A phenylalanine near the end of a helix is the most distinctive residue of this site, offering a broad, nonpolar ring in a neighbourhood that also holds charged and polar side chains. The target is a DUF2513 domain-containing protein from Burkholderiaceae, and the binder is a nanobody with three binding loops, CDR1 to CDR3. Both structures and outcomes come from computation, not measurement.

Target sequence: MKFEWDVARGILQAIEDSPQSRRDFDFSSLVIDAEVLHYHLELMSQRGLIETLRHSGLNMPYPQHSVISMRLDGHELLEVMRNDTMWGNIKATVKEKGLGLTLDAIKAAGAWLIHRAFTMHGGS

Starting nanobody, numbered sequentially: QVQLQESGGGLVQAGGSLRLSCVASGRTIDNDVMVWFRQAPGKERKFVAAILFSITQYAESVKGRFTISRDNAKNTVHLQMNSLKPEDTAVYYCHSRDIVTEESYWGKGTQVTVSS

The predicted pose of the binder on its target:
């Protein structure tokens, strides 16, 4: 099963859009299989983007996660991923530089694009 | 045709407050770096504050006194200026730049005068 940053982005957006910060997050708008959802929640939790309660047992084919909250690293990441145009630019930048689309590459491309945007102040 | 229209300038006593607005027409500013510059008489145009999405930057001389914000629904950026000083006297210009196309636009400016 492949980790997809477009799915992770959708998960972070759904958590942010929730009227409550710690319960009953609705991911149905993502239109993804429950196993794919919980695969992403597992890995995102391991990376410190979100906080979850992990449920597993002998009769469960895969671990399931209840989302508690987005962690600070998740908020910072979503700052660069939230906007469709910015996210498209990050993916293009990472590809242009011959990099894999990894968390570190996304953060670096995001920081670079933000820095570039602010250092190109008008004046002439 | 793209236009930026500044408003909210005027004459104010030192220690007072003003709120500048910049309304864009002809394009949305959602994906723009929105910047306030100012130009005092006989001086070069200087950076004041910038905003991209929710991320802000400020010139050191205005940190803690000025706040940049945006209202994408109204296609508007604001500069709240508090604790104004005579050295804040300038024409304030709104500037936009698209982060993808790098097309940029300038407003015509609004005068701010801070008297002692």
């Amino acid at each position: 099963m492949k980790f997809e940053w477009d799915v992770a982005r959708g998960i972070l957006q759904a958590i942010e859009d929730s009227p409550q910060s710690r319960r009953d997050f609705d991911f149905s708008s993502l239109v993804i299989d429950a196993e794919v959802l919980h695969y992403h929640l597992e890995l995102m939790s391991q990376r410190g983007l979100i906080e979850t309660l992990r449920h597993s047992g002998l009769n469960m084919p895969y671990p399931q996660h209840s989302v508690i909250s987005m962690r600070l690293d998740g908020h910072e990441l979503l700052e660069v991923m939230r906007n469709d145009t910015m996210w498209g630019n990050i993916k293009a930048t990472v590809k242009e530089k011959g990099l894999g689309l990894t968390l570190d590459a996304i953060k670096a491309a995001g920081a670079w694009l933000i820095h570039r945007a602010f250092t190109m102040h008008g004046g002439s | 045709q793209v236009q930026l229209q500044e408003s909210g300038g005027g004459l104010v006593q030192a220690g007072g407050s003003l709120r500048l607005s910049c309304v864009a027409s002809g394009r949305t500013i959602d994906n723009d770096v929105m910047v306030w510059f100012r130009q005092a008489p006989g001086k070069e145009r200087k950076f004041v504050a910038a905003i991209l999405f929710s991320i802000t930057q400020y010139a050191e001389s205005v940190k803690g006194r000025f706040t940049i914000s945006r209202d994408n629904a109204k296609n508007t950026v604001h500069l709240q200026m508090n604790s104004l000083k005579p050295e804040d006297t300038a024409v304030y210009y709104c500037h936009s730049r698209d982060i993808v196309t790098e097309e940029s636009y300038w407003g015509k400016g609004t005068q701010v005068t801070v008297s002692s």

That phenylalanine is the target's Phe118. Its neighbours include Arg116, Ala117 and a loop running from Thr119 to His121, while another stretch of the site runs from Glu79 to Asn89. Every change below is in the binder, and the residues it touches are the target's. Each trial is compared with the baseline, the best design so far.

The first trial combines Leu52Pro in CDR2 with Glu102Ser in CDR3. Leu52 lies against Phe118, while Glu102 forms a salt bridge with Arg116 and touches Met120. With these changes in place, the target is predicted to be engaged less well than by the baseline. No reliable pose emerges. Proline may distort the loop and serine cannot keep the charge pair, so either could be responsible.

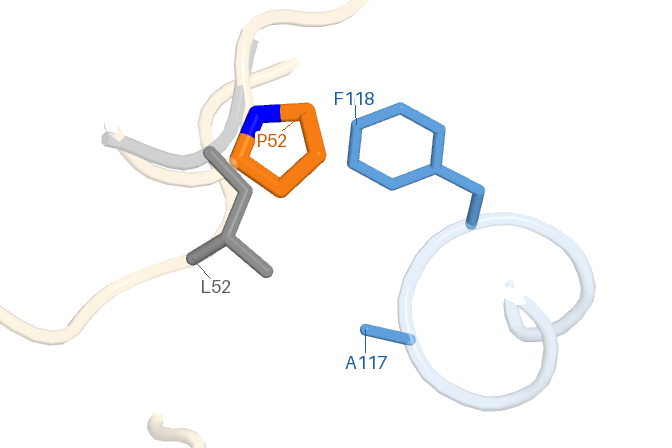
Leu52Pro, overlaid on the baseline pose near Ala117 and Phe118, with the old side chain gray, the new one orange and target residues blue. These views use one predicted model apiece and draw its polar contacts as dashes; only those that persist from model to model count as bonds in the text.

Next come Ile51Leu in CDR2, where isoleucine only grazes Phe118, and Val100Thr in CDR3, where valine rests on Thr85. The pair leaves predicted binding about as it is, and is not kept. Leu51 remains marginal. Thr100, valine's shape with a hydroxyl, hydrogen-bonds to Asn89, apparently an even trade here.

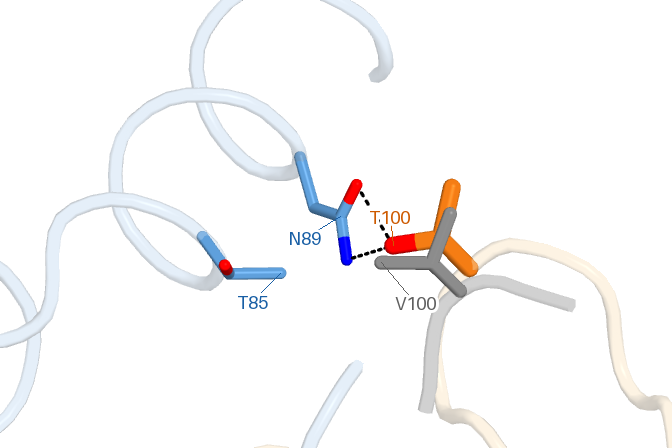
Val100Thr with the target's Thr85 and Asn89.

Leu52Ser alters the leucine on Phe118, and Arg97Tyr a CDR3 arginine that hydrogen-bonds to the backbone of Ala117 and leans on Ala117 and Met120. Predicted affinity goes down. The complex cannot be modelled with confidence, but serine offers the ring little nonpolar surface, and tyrosine lacks arginine's flexible reach.

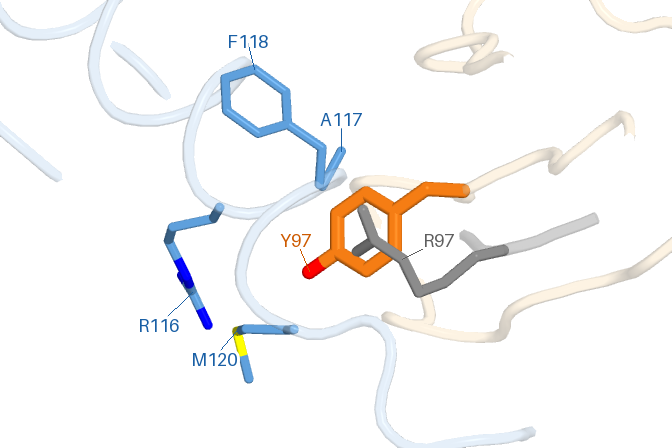
Arg97Tyr with the target's Arg116, Ala117, Phe118 and Met120.

Gln57Arg, at a CDR2 position touching Phe118, is tried with Val100Thr, at the Thr85 contact. The variant is predicted to engage the target far better and becomes the baseline. Arg57 stays on Phe118, and Thr100 both touches and hydrogen-bonds to Asn89. The binder's Ser54 and Arg97 lose their hydrogen bonds, and Arg97 nears the like-charged Arg116. Since Val100Thr brought no gain in its earlier pairing, Arg57 is the likelier cause, though these contacts do not explain so large an effect.

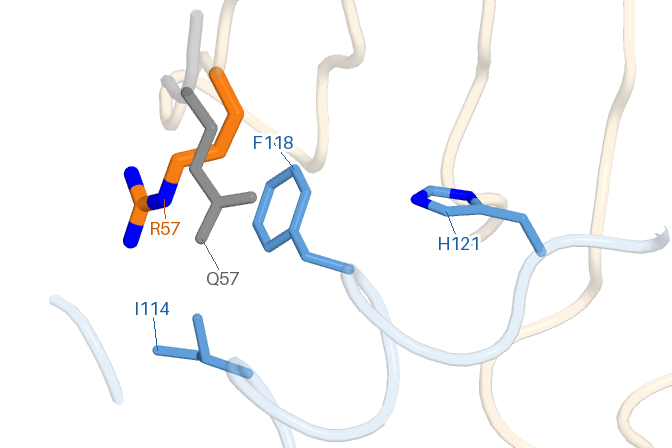
Gln57Arg with the target's Ile114, Phe118 and His121.

Arg97Lys and Thr100Asp follow. Arg97 now rests on Met120 close to Arg116, and Thr100 sits against Asn89. Together the changes weaken predicted binding. Lys97 hardly reaches Met120, and Asp100 keeps the hydrogen bond to Asn89 without the packing. Thinner contact at either position could account for the decline, despite CDR2 regaining contacts with Glu79.

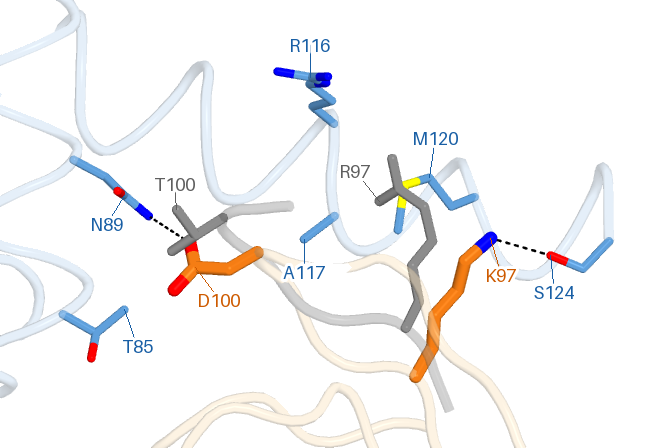
Arg97Lys and Thr100Asp among target residues including Asn89, Arg116 and Met120.

In CDR2, Ala50Gly removes a methyl group lying against Phe118, and Phe53Leu replaces a ring resting on Asn83 and Met86. Predicted affinity stays about the same, so the baseline stands. Gly50 only brushes Phe118, while Leu53 keeps both of its partners. This suggests that position 53 can use nonpolar bulk without an aromatic ring.

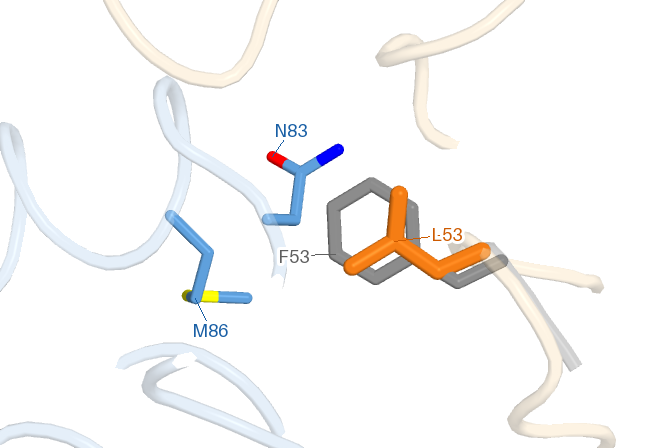
Phe53Leu with the target's Asn83 and Met86.

Asn31Gly in CDR1 comes with Ile99Val in CDR3. Both original residues touch Thr85, and Asn31 also hydrogen-bonds to it and to Asn83. The target is predicted to be engaged far less well, and no dependable pose is found. Trimming both side chains may leave Thr85 poorly covered.

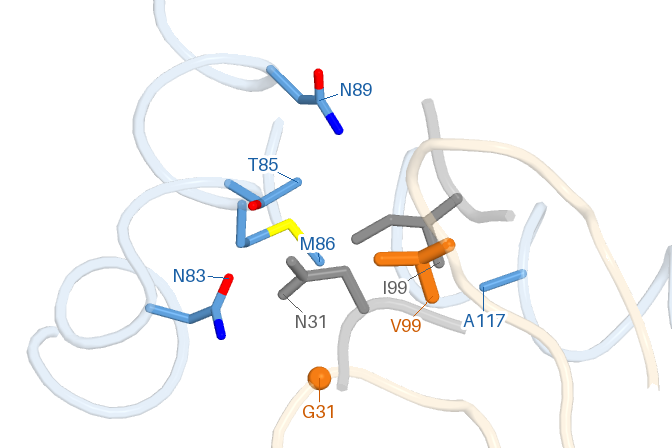
Asn31Gly and Ile99Val among target residues including Asn83, Thr85 and Asn89.

Asp32Asn and Val33Ser are neighbours in CDR1. Asp32 has no steady partner, whereas Val33 lies against Ala117 and Phe118. The pair strengthens predicted binding and is carried forward. Ser33 keeps that packing and adds a hydrogen bond to the backbone of Ala117, plausibly because carbonyls at a helix end are free to accept one. The binder's Val35 now reaches Phe118, its Ser54 bonds to Arg82, and its Arg97 is relieved of the like-charge contact. Asn32 makes no lasting contact, but its loss of charge may also contribute.

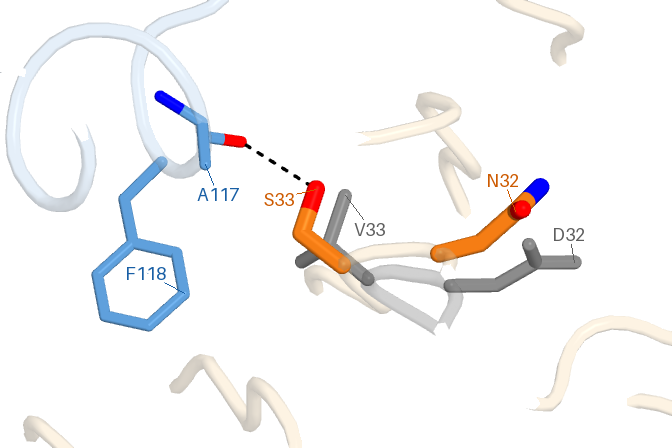
Asp32Asn and Val33Ser with the target's Ala117 and Phe118.

Asn31His replaces a residue that touches and hydrogen-bonds to Thr85, and Ser54Asp one that hydrogen-bonds to Arg82. Predicted affinity is essentially unchanged, and neither is kept. His31 retains only the packing, while Asp54 forms a salt bridge with Arg82. A loss and a gain may cancel, or both may matter little.

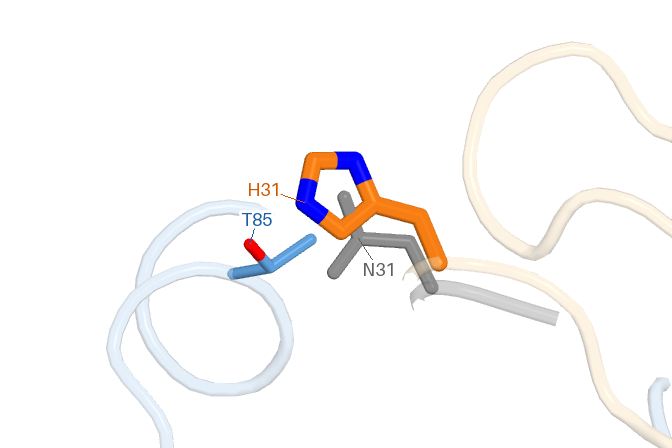
Asn31His with the target's Thr85.

Ser54Lys, at the same Arg82 contact, is paired with Arg57His. In the current baseline, Arg57 forms a salt bridge with Glu79 as well as lying on Phe118. Modelled engagement is far worse. Lys54 finds no stable partner, and His57 keeps Phe118 but loses Glu79. Charge offers a likely explanation: lysine is a poor neighbour for Arg82, and histidine is shorter than arginine and mostly neutral.

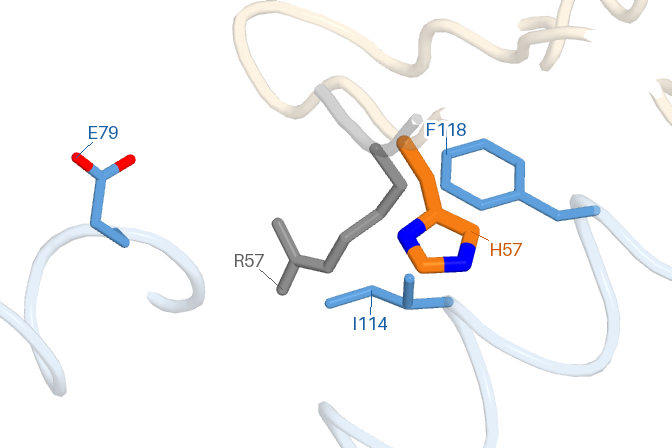
Arg57His with the target's Glu79, Ile114 and Phe118.

Ser33Val restores the starting residue where serine bonds to the Ala117 backbone. It comes with Arg97Tyr, replacing an arginine that now hydrogen-bonds to the backbone of Arg116 and Thr119. These changes greatly weaken predicted binding. The binder shifts, Val33 offers only packing, and Tyr97 settles against Met120 and His121. Neither position bonds to the target's backbone any longer, which suggests that packing is a poor substitute here.

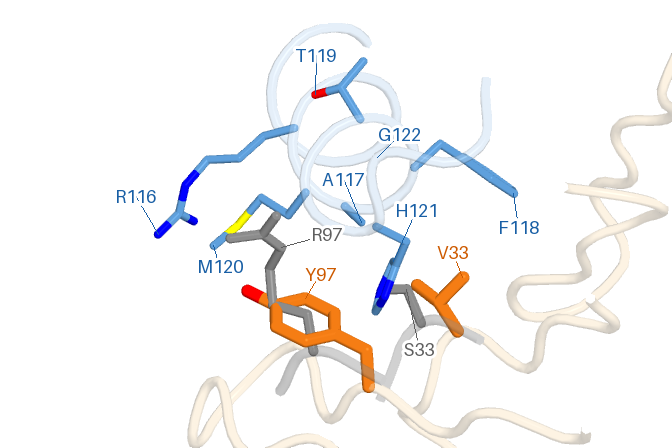
Ser33Val and Arg97Tyr beside target residues Arg116 to Gly122.

Val35Ser alters a CDR1 contact with Phe118, while Arg97Gly removes the side chain bonded to the Arg116 and Thr119 backbone. Predicted affinity falls, and the pose moves. Ser35 has no steady contact, Gly97 scarcely meets Met120, and the binder's Ser33 slips off Phe118. Reduced cover of the ring and the missing hydrogen bonds are both plausible causes.

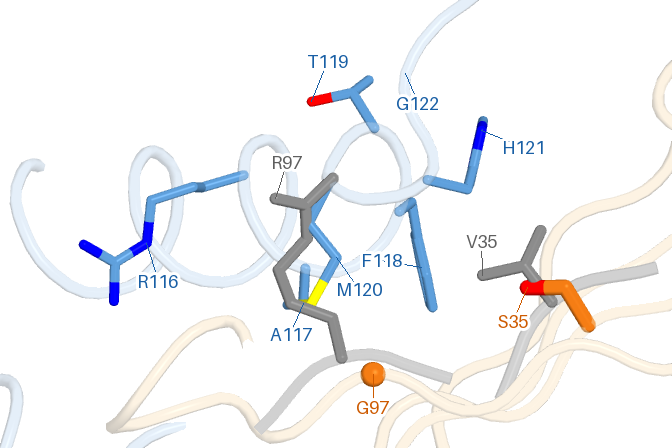
Val35Ser and Arg97Gly beside target residues Arg116 to Gly122.

Leu52Ser is now tried with Phe53Ile. Leu52 rests on Phe118, and Phe53 spans Asn83, Thr85 and Met86. The target is predicted to be engaged far worse, with no trustworthy pose. Leucine was tolerated at 53, and every variant lacking Leu52 has fared poorly, so suspicion falls on the serine. Isoleucine's branching near the backbone could also be a poor fit.

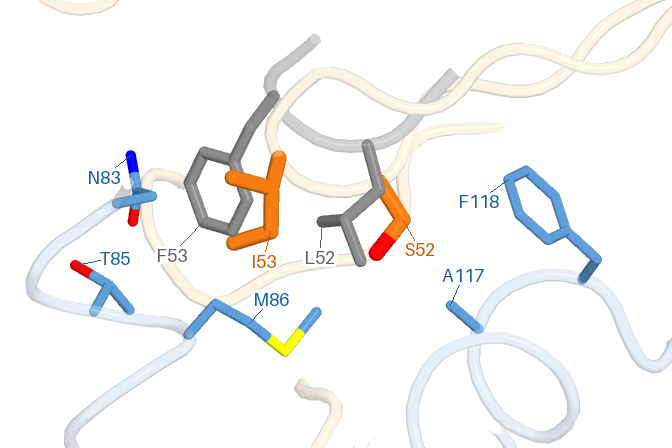
Leu52Ser and Phe53Ile among target residues including Asn83, Met86 and Phe118.

Val35Met lengthens a side chain on Phe118, and Ile55Ser shortens a CDR2 residue that touches Glu79, Ile114 and Phe118. The combination sharply weakens predicted binding. Both new residues still meet Phe118, but Ser55 loses Glu79 and Ile114. Isoleucine probably fills a space that serine cannot, although the larger Met35 may also disturb the fit.

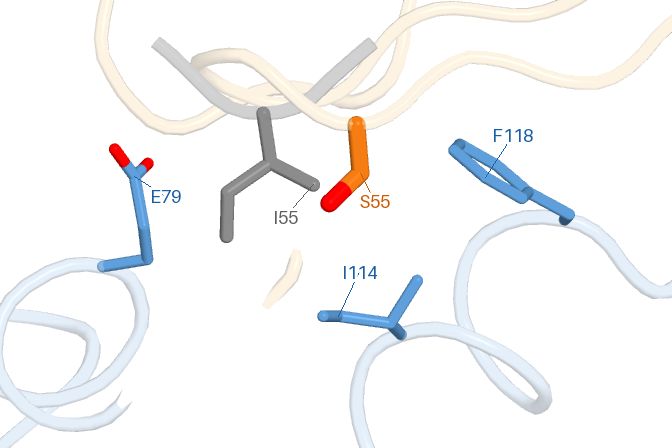
Ile55Ser with the target's Glu79, Ile114 and Phe118.

Arg97Tyr, at the backbone-binding position, is combined with Ile99Asn. Ile99 touches Leu113 and hydrogen-bonds to Arg116 through its own backbone. Predicted affinity drops steeply, and no pose is convincing. Tyrosine at 97 has accompanied a decline in each pairing, and asparagine is probably a poor match for the nonpolar Leu113.

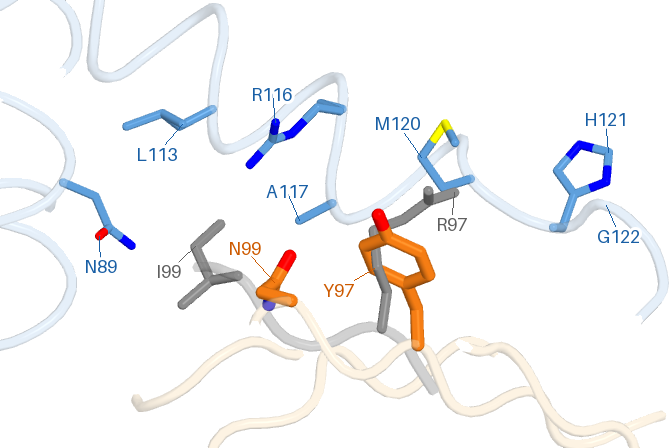
Arg97Tyr and Ile99Asn among target residues including Leu113, Arg116 and Met120.

Arg97Lys is tried with Asp98His. Arg97 bonds to the backbone of Arg116 and Thr119, while Asp98 has no steady partner. With these in place, the target is predicted to be engaged better, and the variant becomes the baseline. Lys97 preserves the backbone bonds, His98 makes no lasting contact, and the binder's Ile99 leaves Leu113. The contacts do not explain the gain. Lysine was part of a weaker variant earlier, so the difference may lie in its partner change or in the altered baseline.

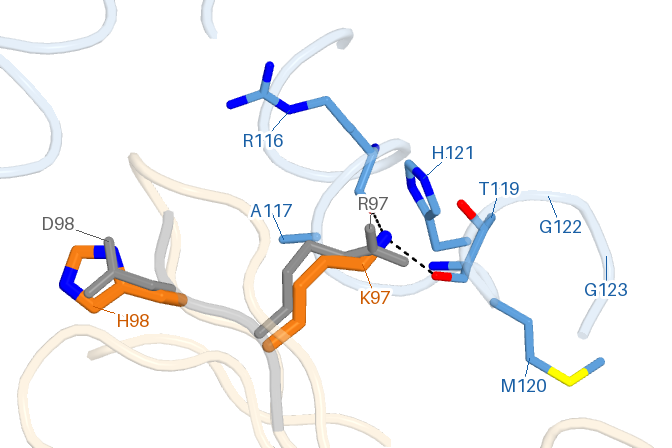
Arg97Lys and Asp98His among target residues including Arg116, Thr119 and Met120.

Arg57Gly removes the side chain touching Glu79 and Phe118, and Thr100Arg replaces the hydroxyl bonded to Asn89. Together they greatly weaken predicted binding, leaving the pose uncertain. Glycine can supply neither the salt bridge nor the packing, and arginine may be too large beside Asn89.

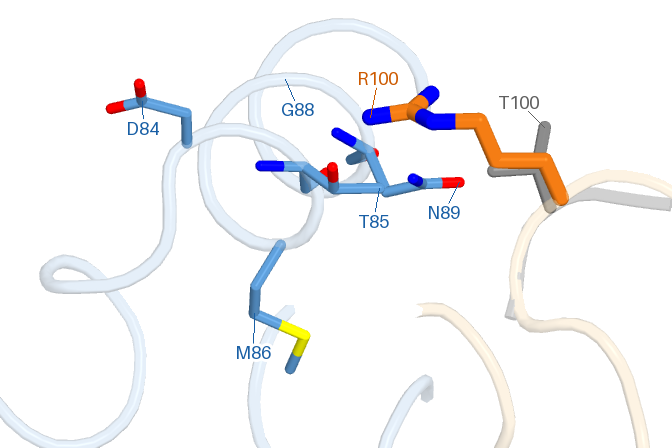
Thr100Arg, overlaid on the baseline pose near the target's Thr85, Gly88 and Asn89.

Ser33Arg and Ser54Tyr enlarge the serines that hydrogen-bond to the Ala117 backbone and to Arg82, respectively. Predicted affinity goes far down, and the binder cannot be placed reliably. Crowding is a reasonable guess, especially at 33, which already sits against Ala117 and Phe118.

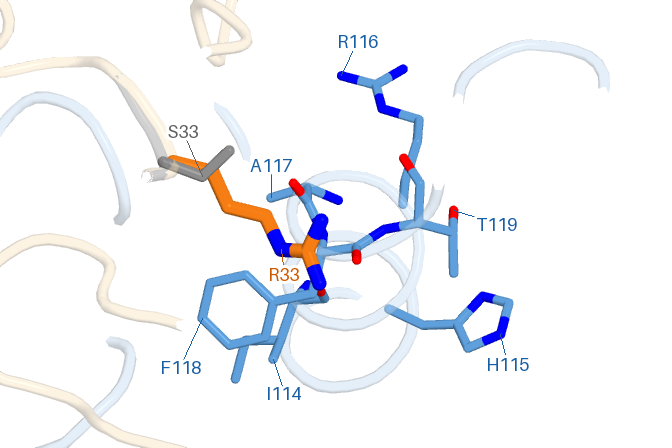
Ser33Arg, overlaid on the baseline pose beside target residues Ile114 to Thr119.

Asn31Gln extends the side chain bonded to Thr85, and Ala50Tyr puts a ring in place of the methyl on Phe118. The target is predicted to be engaged far less well, without a credible pose. Since position 31 accommodated histidine, the likelier problem is a lack of room for Tyr50.

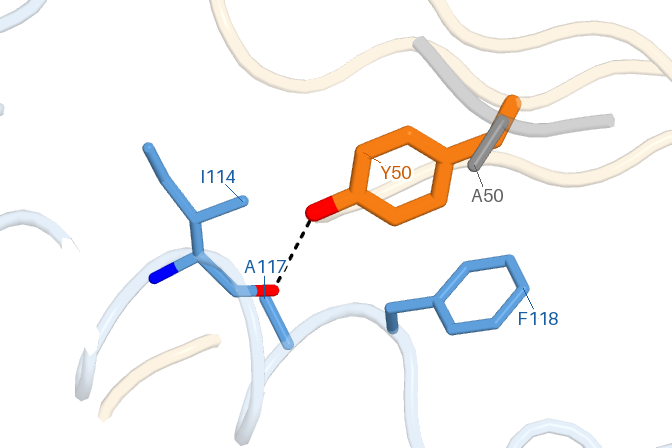
Ala50Tyr with the target's Ile114, Ala117 and Phe118.

The best design overall carries Asp32Asn, Val33Ser, Gln57Arg, Arg97Lys, Asp98His and Val100Thr. Its interface is modelled with confidence, and it is predicted to bind far better than the starting nanobody.

Final sequence: QVQLQESGGGLVQAGGSLRLSCVASGRTIDNNSMVWFRQAPGKERKFVAAILFSITRYAESVKGRFTISRDNAKNTVHLQMNSLKPEDTAVYYCHSKHITTEESYWGKGTQVTVSS

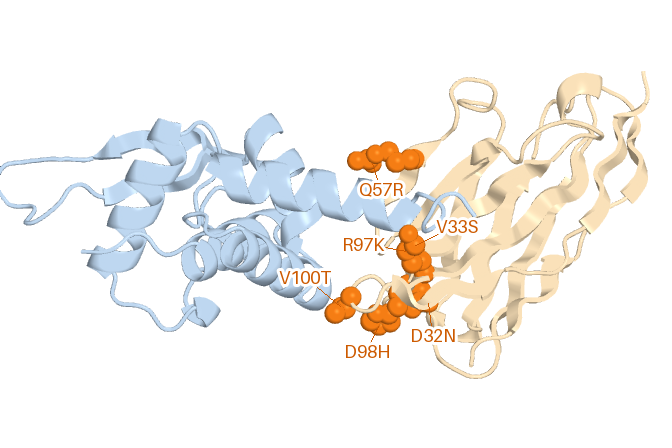
The final complex, with the target pale blue, the binder pale orange and side chains that differ from the start as orange spheres.

What does this target want? Because the changes came in pairs, the preferences at single positions remain inferences. The predictions favor a snug, largely nonpolar surround for Phe118, made of the binder's Val35, Leu52 and Ile55, with a small residue at 50. Phenylalanine or leucine at 53 covers Asn83 and Met86, and the binder's framework residues Phe37, Arg45 and Trp106 meet Met120.

Around that core, the predictions favor well-placed polar groups. A small hydroxyl at 33 and lysine or arginine at 97 bond to the target's backbone around the helix end. Arg57 pairs with the target's Glu79, and Glu102 with its Arg116. Serine or aspartate at 54 suits Arg82, Asn31 suits Thr85, and Thr100 suits Asn89, while Ile99 bonds to Arg116 through its backbone. The best design also lacks the starting negative charges at 32 and 98.

The predictions argue against serine in place of the nonpolar residues around Phe118, proline at 52, bulky side chains at 33, 50 or 100, lysine or tyrosine at 54, tyrosine or glycine at 97, and giving up the long, positive side chain at 57.